# Designing a minibinder against a DUF3794 protein

Our target was a DUF3794 domain-containing protein from Eubacteriales.

Target sequence: MNQHGPHMKDFSKMVELKFDERPDGDDILVSIDSKNPTTMLEVFFYILNPGDIVLLNGVVVLDYEYEPDIEDGEDGREAENANITIVIQKISSILENPKPIYTLEVDLMPGSDDVAIPFSHIDVETSTLKNIIYRVVVYSDTESEEDVDIEGPNTLTAIRFSK

Starting binder: SSSDLGGFTEEELDILNQAGQIAAIAMAGIKEGPAQLEIDIMLEAAKILKESESKEEFFRNFKEYIREKLGPEALAEVEAQQ

Here is the predicted structure of the unmutated complex.
Amino acid sequence: MNQHGPHMKDFSKMVELKFDERPDGDDILVSIDSKNPTTMLEVFFYILNPGDIVLLNGVVVLDYEYEPDIEDGEDGREAENANITIVIQKISSILENPKPIYTLEVDLMPGSDDVAIPFSHIDVETSTLKNIIYRVVVYSDTESEEDVDIEGPNTLTAIRFSK
Amino acid sequence: SSSDLGGFTEEELDILNQAGQIAAIAMAGIKEGPAQLEIDIMLEAAKILKESESKEEFFRNFKEYIREKLGPEALAEVEAQQ
Repeated sequence: MNQHGPHMKDFSKMVELKFDERPDGDDILVSIDSKNPTTMLEVFFYILNPGDIVLLNGVVVLDYEYEPDIEDGEDGREAENANITIVIQKISSILENPKPIYTLEVDLMPGSDDVAIPFSHIDVETSTLKNIIYRVVVYSDTESEEDVDIEGPNTLTAIRFSK
Repeated sequence: SSSDLGGFTEEELDILNQAGQIAAIAMAGIKEGPAQLEIDIMLEAAKILKESESKEEFFRNFKEYIREKLGPEALAEVEAQQ
């Protein structure tokens, strides 16, 4: 069924849409090295102009495959949550380095399964930039990369609204 | 108070950011085509925002859209998070 034919056309004339997905069952280990985080998702724009906004939304789905040692009792390994950091980076040909524009930290409880972590951020452009990448990266503070893996589906959507 | 930020005020952008969080909660468990669905929902959020006279009217109308698009269980999950 058509949702809002004429109004949707009006918005599509003023918007540019991009997305990326990583499907369910794509078991990638989450990096434990904040200097070499796991790249999750990327979208690309040829140009952003002053006054443009980019509405960034998505979800990262993770498993934390840790269970306490039952033989040692509840006190042995209690409360070892995994702190997960998700960063949206902005990259362009004129920026020297990837710029973190949004950072989200969440704790996963031991044994968490298919935890969906949503994110939403609005990037406001104040200059003309060319060849822009929005990249979502993730890393954890666990002792081993084998502890946290990426499930799915994972998404990044970007809606550019121009003035 | 000009609407120079992609046609939105700063207050409207804050509302859209909140709408993004609502959409993610409502879409929990979607396994096929979640990015396209999220785009559709967020475009509708932007439309409802421009048609609404207040923040309260926006959220009322957006939640009704969620109920119609994704069903009453999705809306119930959104409201449980509030």

Every structure and binding effect here was predicted by computer, not measured.

## 1. K47P

We began with K47P, in the binder's second helix, where lysine rested against target H4 and F11. The variant's predicted engagement with the target faded, so the starting design remained the parent, our best so far. Proline held no lasting contact, and the binder shifted. Lacking a backbone amide hydrogen, it probably also disturbed the helix.

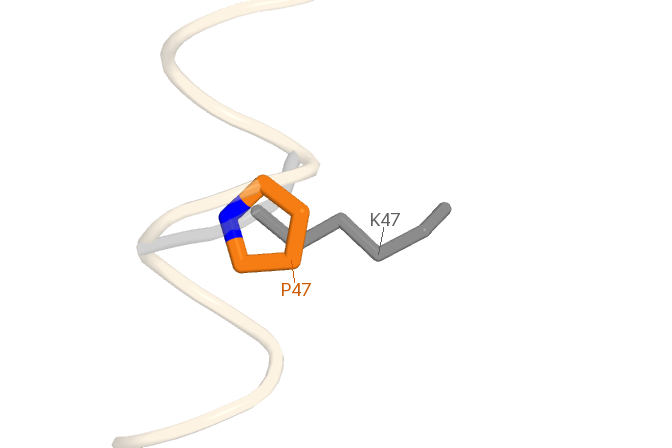
K47P, with the old binder overlaid on the new pose: old side chain gray, new orange, and target residues blue, though none is near enough to appear here. Only one of the repeated predictions is pictured each time, with dashes for its possible hydrogen bonds; a bond that most other predictions lack is treated as absent in the text.

## 2. E38Q

Next came E38Q, in the same helix, where glutamate touched target N57 and T157. The swap was computed to be favorable for binding, and this candidate became the parent. Glutamine kept the same partners, so contacts alone didn't explain the gain. Perhaps shedding a negative charge suited this acidic target.

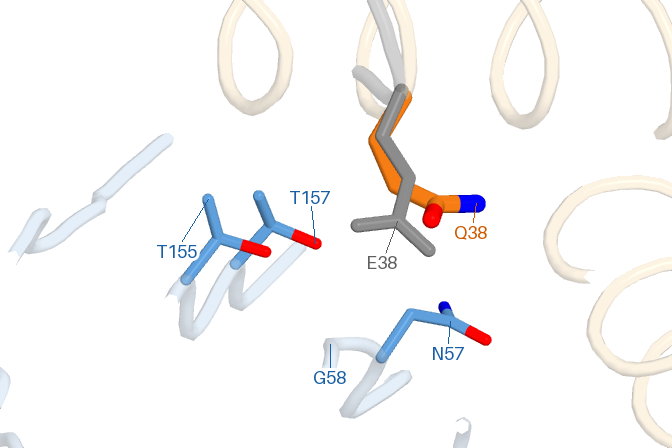
E38Q beside target N57, G58, T155 and T157.

## 3. F8L

F8L changed a binder loop residue that leaned on target F161. On the prediction, I'd call it a heavy loser for binding. Leucine still reached F161, but the binder moved, and its P34 and M42 lost contacts. The aromatic ring may have steadied the whole arrangement.

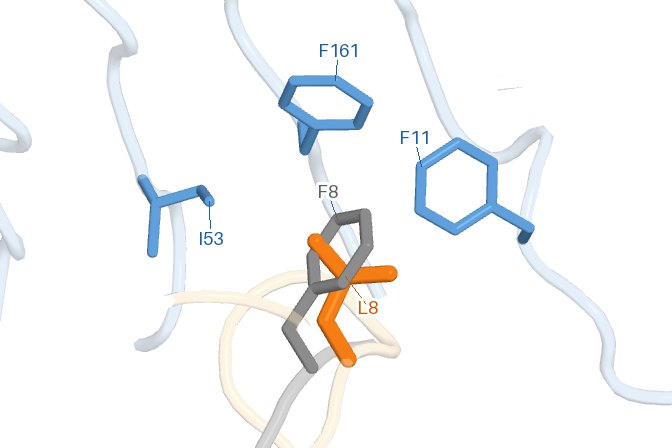
F8L near target F11, I53 and F161.

## 4. L16E

In the binder's first helix, L16E replaced a leucine that only grazed target I122. Compared with the parent, it was predicted to reduce affinity sharply. Glutamate settled against target L55 in a shifted pose, and binder G6 lost its backbone hydrogen bond to target G51. A charge on that greasy surface was probably costly.

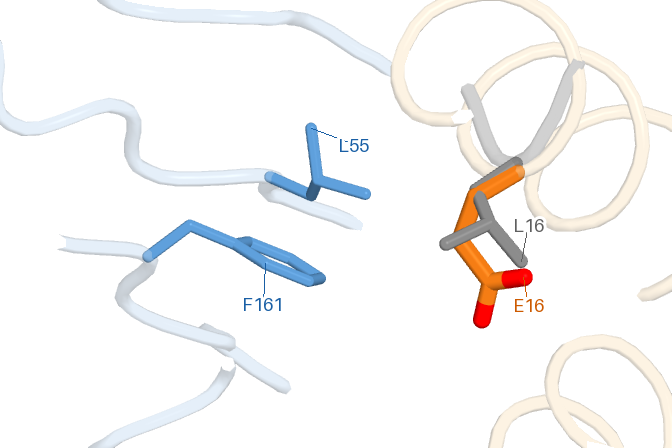
L16E with target L55 and F161, the old binder overlaid on the new pose.

## 5. Q21M

Further along that helix, Q21M replaced a glutamine lying against target S120. This candidate was predicted to associate more readily than the parent, and took its place. Methionine kept S120 and added target P118 and F119, so its flexible, nonpolar chain apparently covered this strand better.

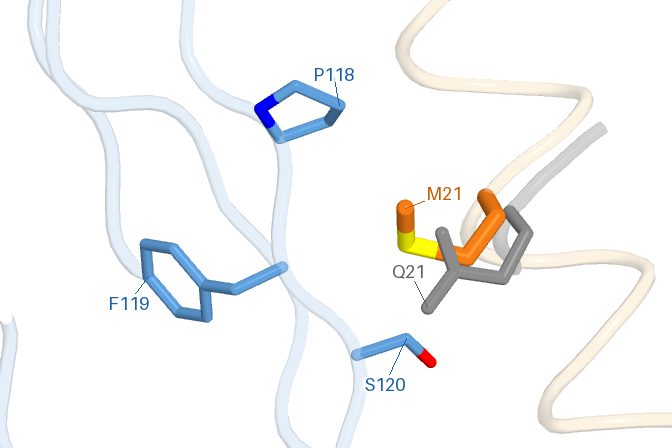
Q21M alongside target P118, F119 and S120.

## 6. A24S

One turn on, A24S added a hydroxyl where binder alanine touched target P118. Modelled engagement intensified, and the swap was carried forward. Serine kept P118 and hydrogen-bonded to the backbone of target G58 and F119, while binder G20 gained a backbone bond to target N57. A small polar group seemed to satisfy the target's backbone without crowding it.

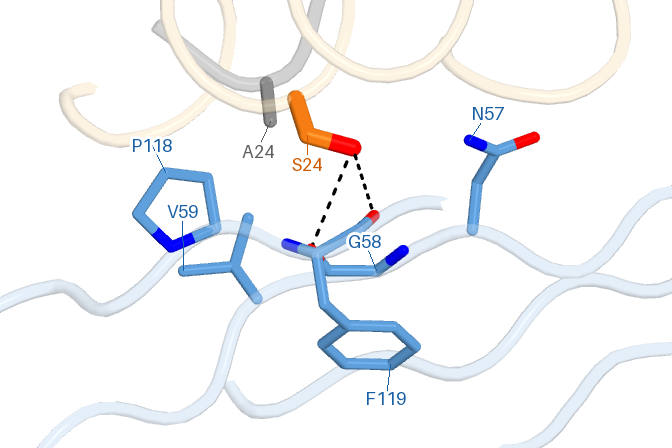
A24S among target N57, G58, V59, P118 and F119.

## 7. M21Q

With serine in place, M21Q restored the binder's original glutamine where methionine now contacted target P118 and F119. The reversal was predicted to be unfavorable for binding. The residue made a backbone hydrogen bond to target S120 but gave up both packing partners, supporting the idea that nonpolar coverage mattered here.

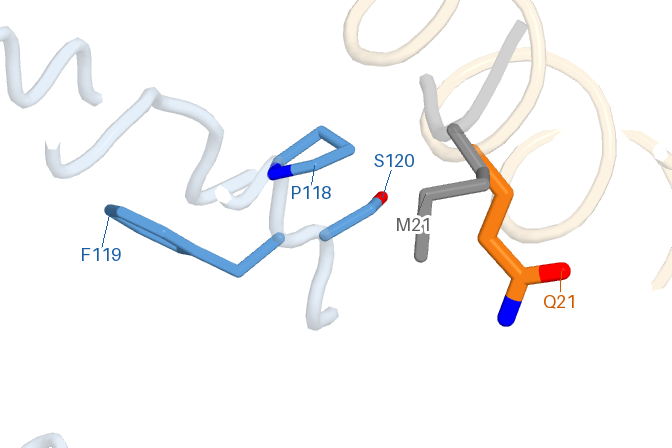
M21Q alongside target P118, F119 and S120.

## 8. L5Q

Out in the binder's opening loop, L5Q changed a leucine that brushed target G51, I53 and V124. I'd call it neutral for predicted binding, and the parent stayed. Glutamine rested on V124, a contact that seemingly added little.

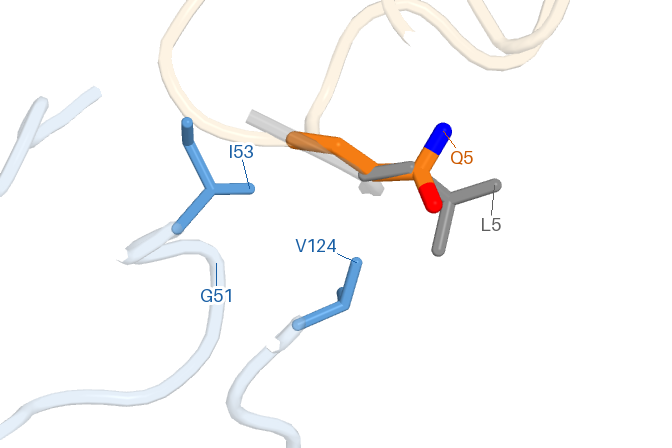
L5Q near target G51, I53 and V124.

## 9. L5F

What about a ring there? L5F replaced the same lightly engaged leucine. It was predicted to roughly preserve the parent's affinity, and wasn't kept. Phenylalanine also settled on target V124. With polar and aromatic swaps faring alike, this position probably contributed little.

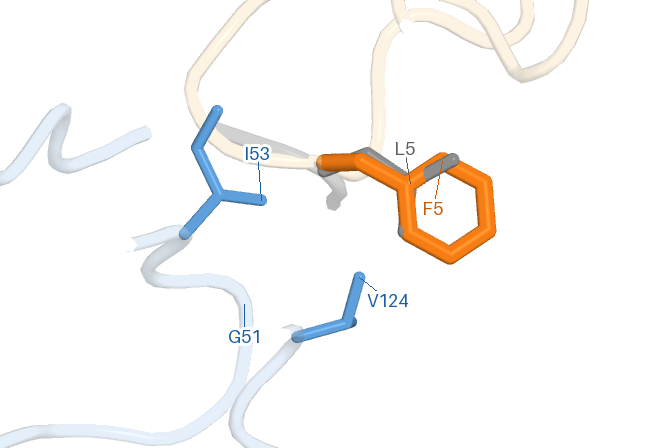
L5F near target G51, I53 and V124.

## 10. G20Y

G20Y put tyrosine into the binder's first helix, where glycine's backbone hydrogen-bonded to target N57. The candidate was expected to associate far less readily than the parent. Tyrosine touched target L55, L56, N57, T157 and I159, even hydrogen-bonding to T157. But the binder shifted, and its G6, L13 and L16 lost contacts. I suspect glycine had let the helix sit close.

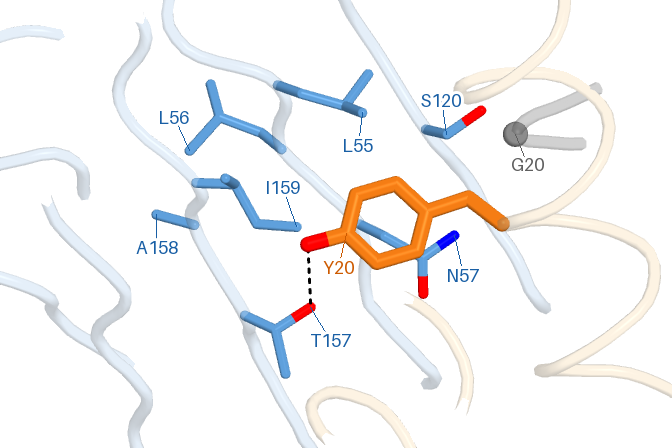
G20Y amid target residues including L55, N57, T157 and I159.

## 11. N17Y

N17Y replaced a first-helix asparagine that hydrogen-bonded to target S120 and the backbone of H121, and touched I122. Predicted engagement fell below the parent's. Tyrosine lay against all of them, but only the backbone bond to S120 survived. Extra packing apparently couldn't replace the amide's hydrogen bonds.

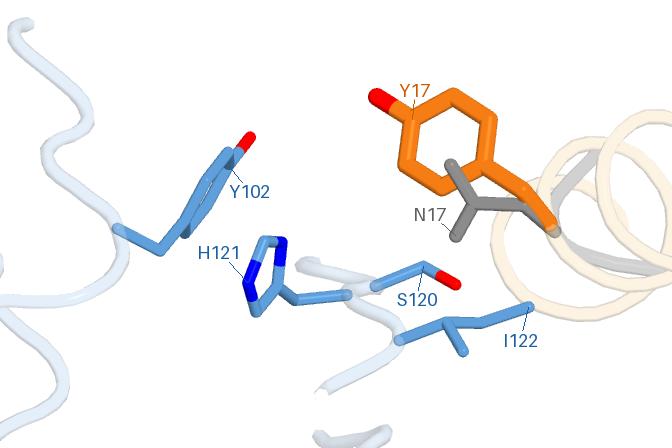
N17Y with target Y102, S120, H121 and I122.

## 12. Q38W

Back in the second helix, Q38W replaced the glutamine resting on target N57 and T157. It was computed to be strongly unfavorable beside the parent. Tryptophan kept T157 but traded N57 for target V59 and T155, while binder N17 and G20 lost hydrogen bonds. Its bulk may have unsettled the neighboring helix.

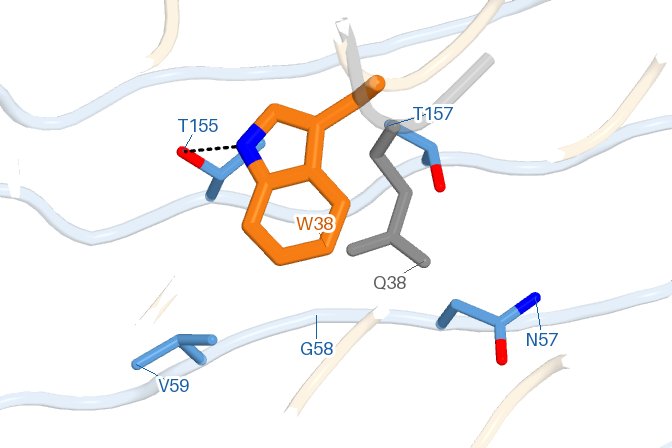
Q38W beside target N57, G58, V59, T155 and T157.

## 13. A46S

A46S added a hydroxyl to a second-helix alanine that sat against target F161. I'd call it a predicted loser against the parent. Serine found no stable partner, and binder L43 let go of target L17 and I159. At binder position 24 the same swap had found backbone to bond with; here it faced an aromatic ring, probably a poor substitute for water.

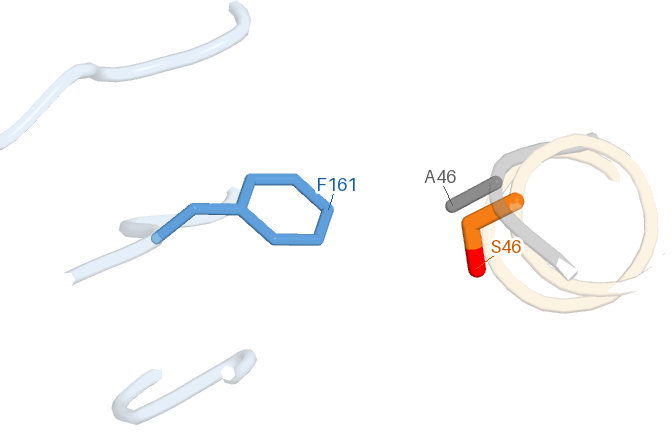
A46S next to target F161.

## 14. S24I

S24I replaced the binder serine that touched target P118 and bonded to the backbone of G58 and F119. Compared with the parent, it was predicted to reduce affinity. Isoleucine pressed against target N57, G58 and P118, but those hydrogen bonds vanished, as did binder G20's. The spot likely preferred something small and polar.

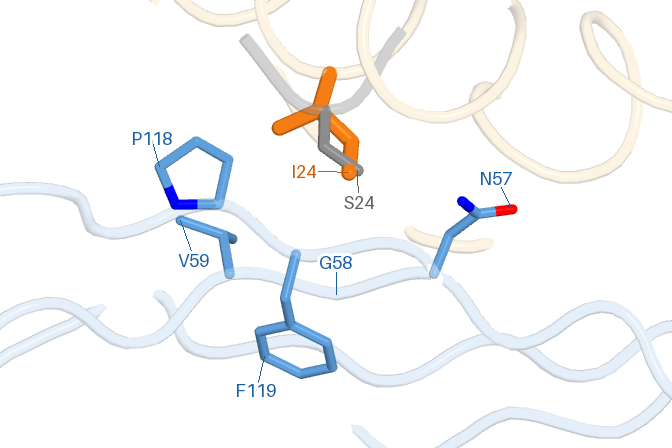
S24I among target N57, G58, V59, P118 and F119.

## 15. D4P

D4P put proline in the binder's opening loop, where aspartate skimmed target G51. The candidate was modelled as associating about as readily as the parent, which stayed. Proline only brushed target G51 and D52. Binder L16 and G20 lost contacts, so the unchanged outcome wasn't fully explained, though a peripheral loop plausibly tolerated proline better than a helix.

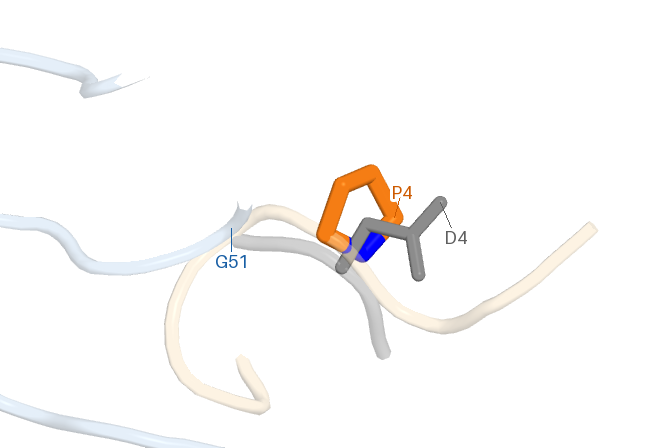
D4P near target G51.

## 16. L43Y

L43Y changed a second-helix leucine nestled against target L17 and I159. Predicted engagement dropped far below the parent's. Tyrosine met target F11 and M14 instead, and binder G20 lost its bond to target N57. The larger, more polar side chain probably didn't fit leucine's hydrophobic seat.

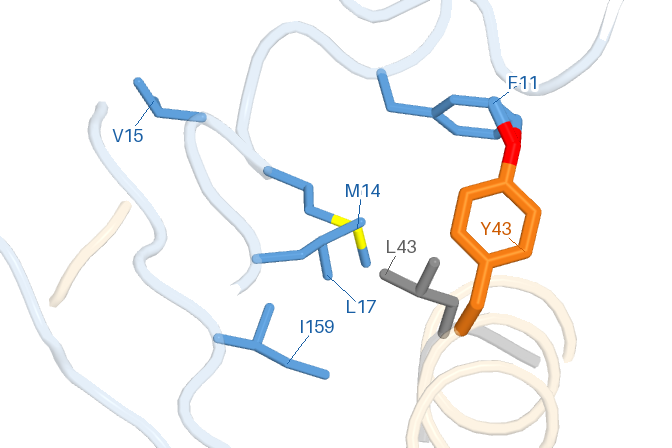
L43Y with target F11, M14, V15, L17 and I159.

## What the predictions favored

The best design was the sixth candidate, Q21M+A24S+E38Q, predicted to bind far better than the start, with a confidently modelled interface.

Final binder: SSSDLGGFTEEELDILNQAGMIASIAMAGIKEGPAQLQIDIMLEAAKILKESESKEEFFRNFKEYIREKLGPEALAEVEAQQ

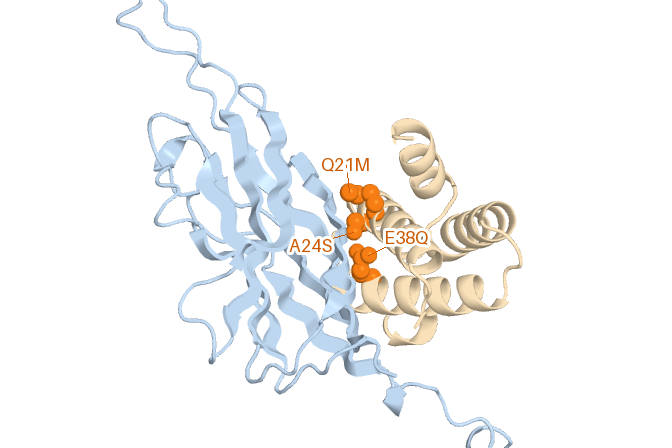
The whole final complex, target pale blue and binder pale orange, with the Q21M+A24S+E38Q side chains as orange spheres.

So what did this target want? The predictions favored two helices lying close against its strands. On the binder's first helix, that meant an amide at 17 for target S120 and H121, glycine at 20, methionine at 21 over target P118 and F119, and a small hydroxyl at 24 reaching the target's backbone.

On the second helix, they favored neutral glutamine at 38, leucine at 43 against target L17 and I159, and alanine at 46, which shared target F161 with the binder's aromatic F8. Binder G6, L13, I25, P34, A35, I39 and M42 also made contacts, but were never varied. Binder positions 4 and 5 tolerated the swaps tried.

The predictions argued against large aromatics at binder positions 17, 20, 38 and 43, negative charge at 16 or 38, isoleucine at 24, polar swaps at 21 and 46, proline at 47, and losing the ring at 8. Above all, they favored modest swaps that matched the local chemistry and left the binder's pose intact.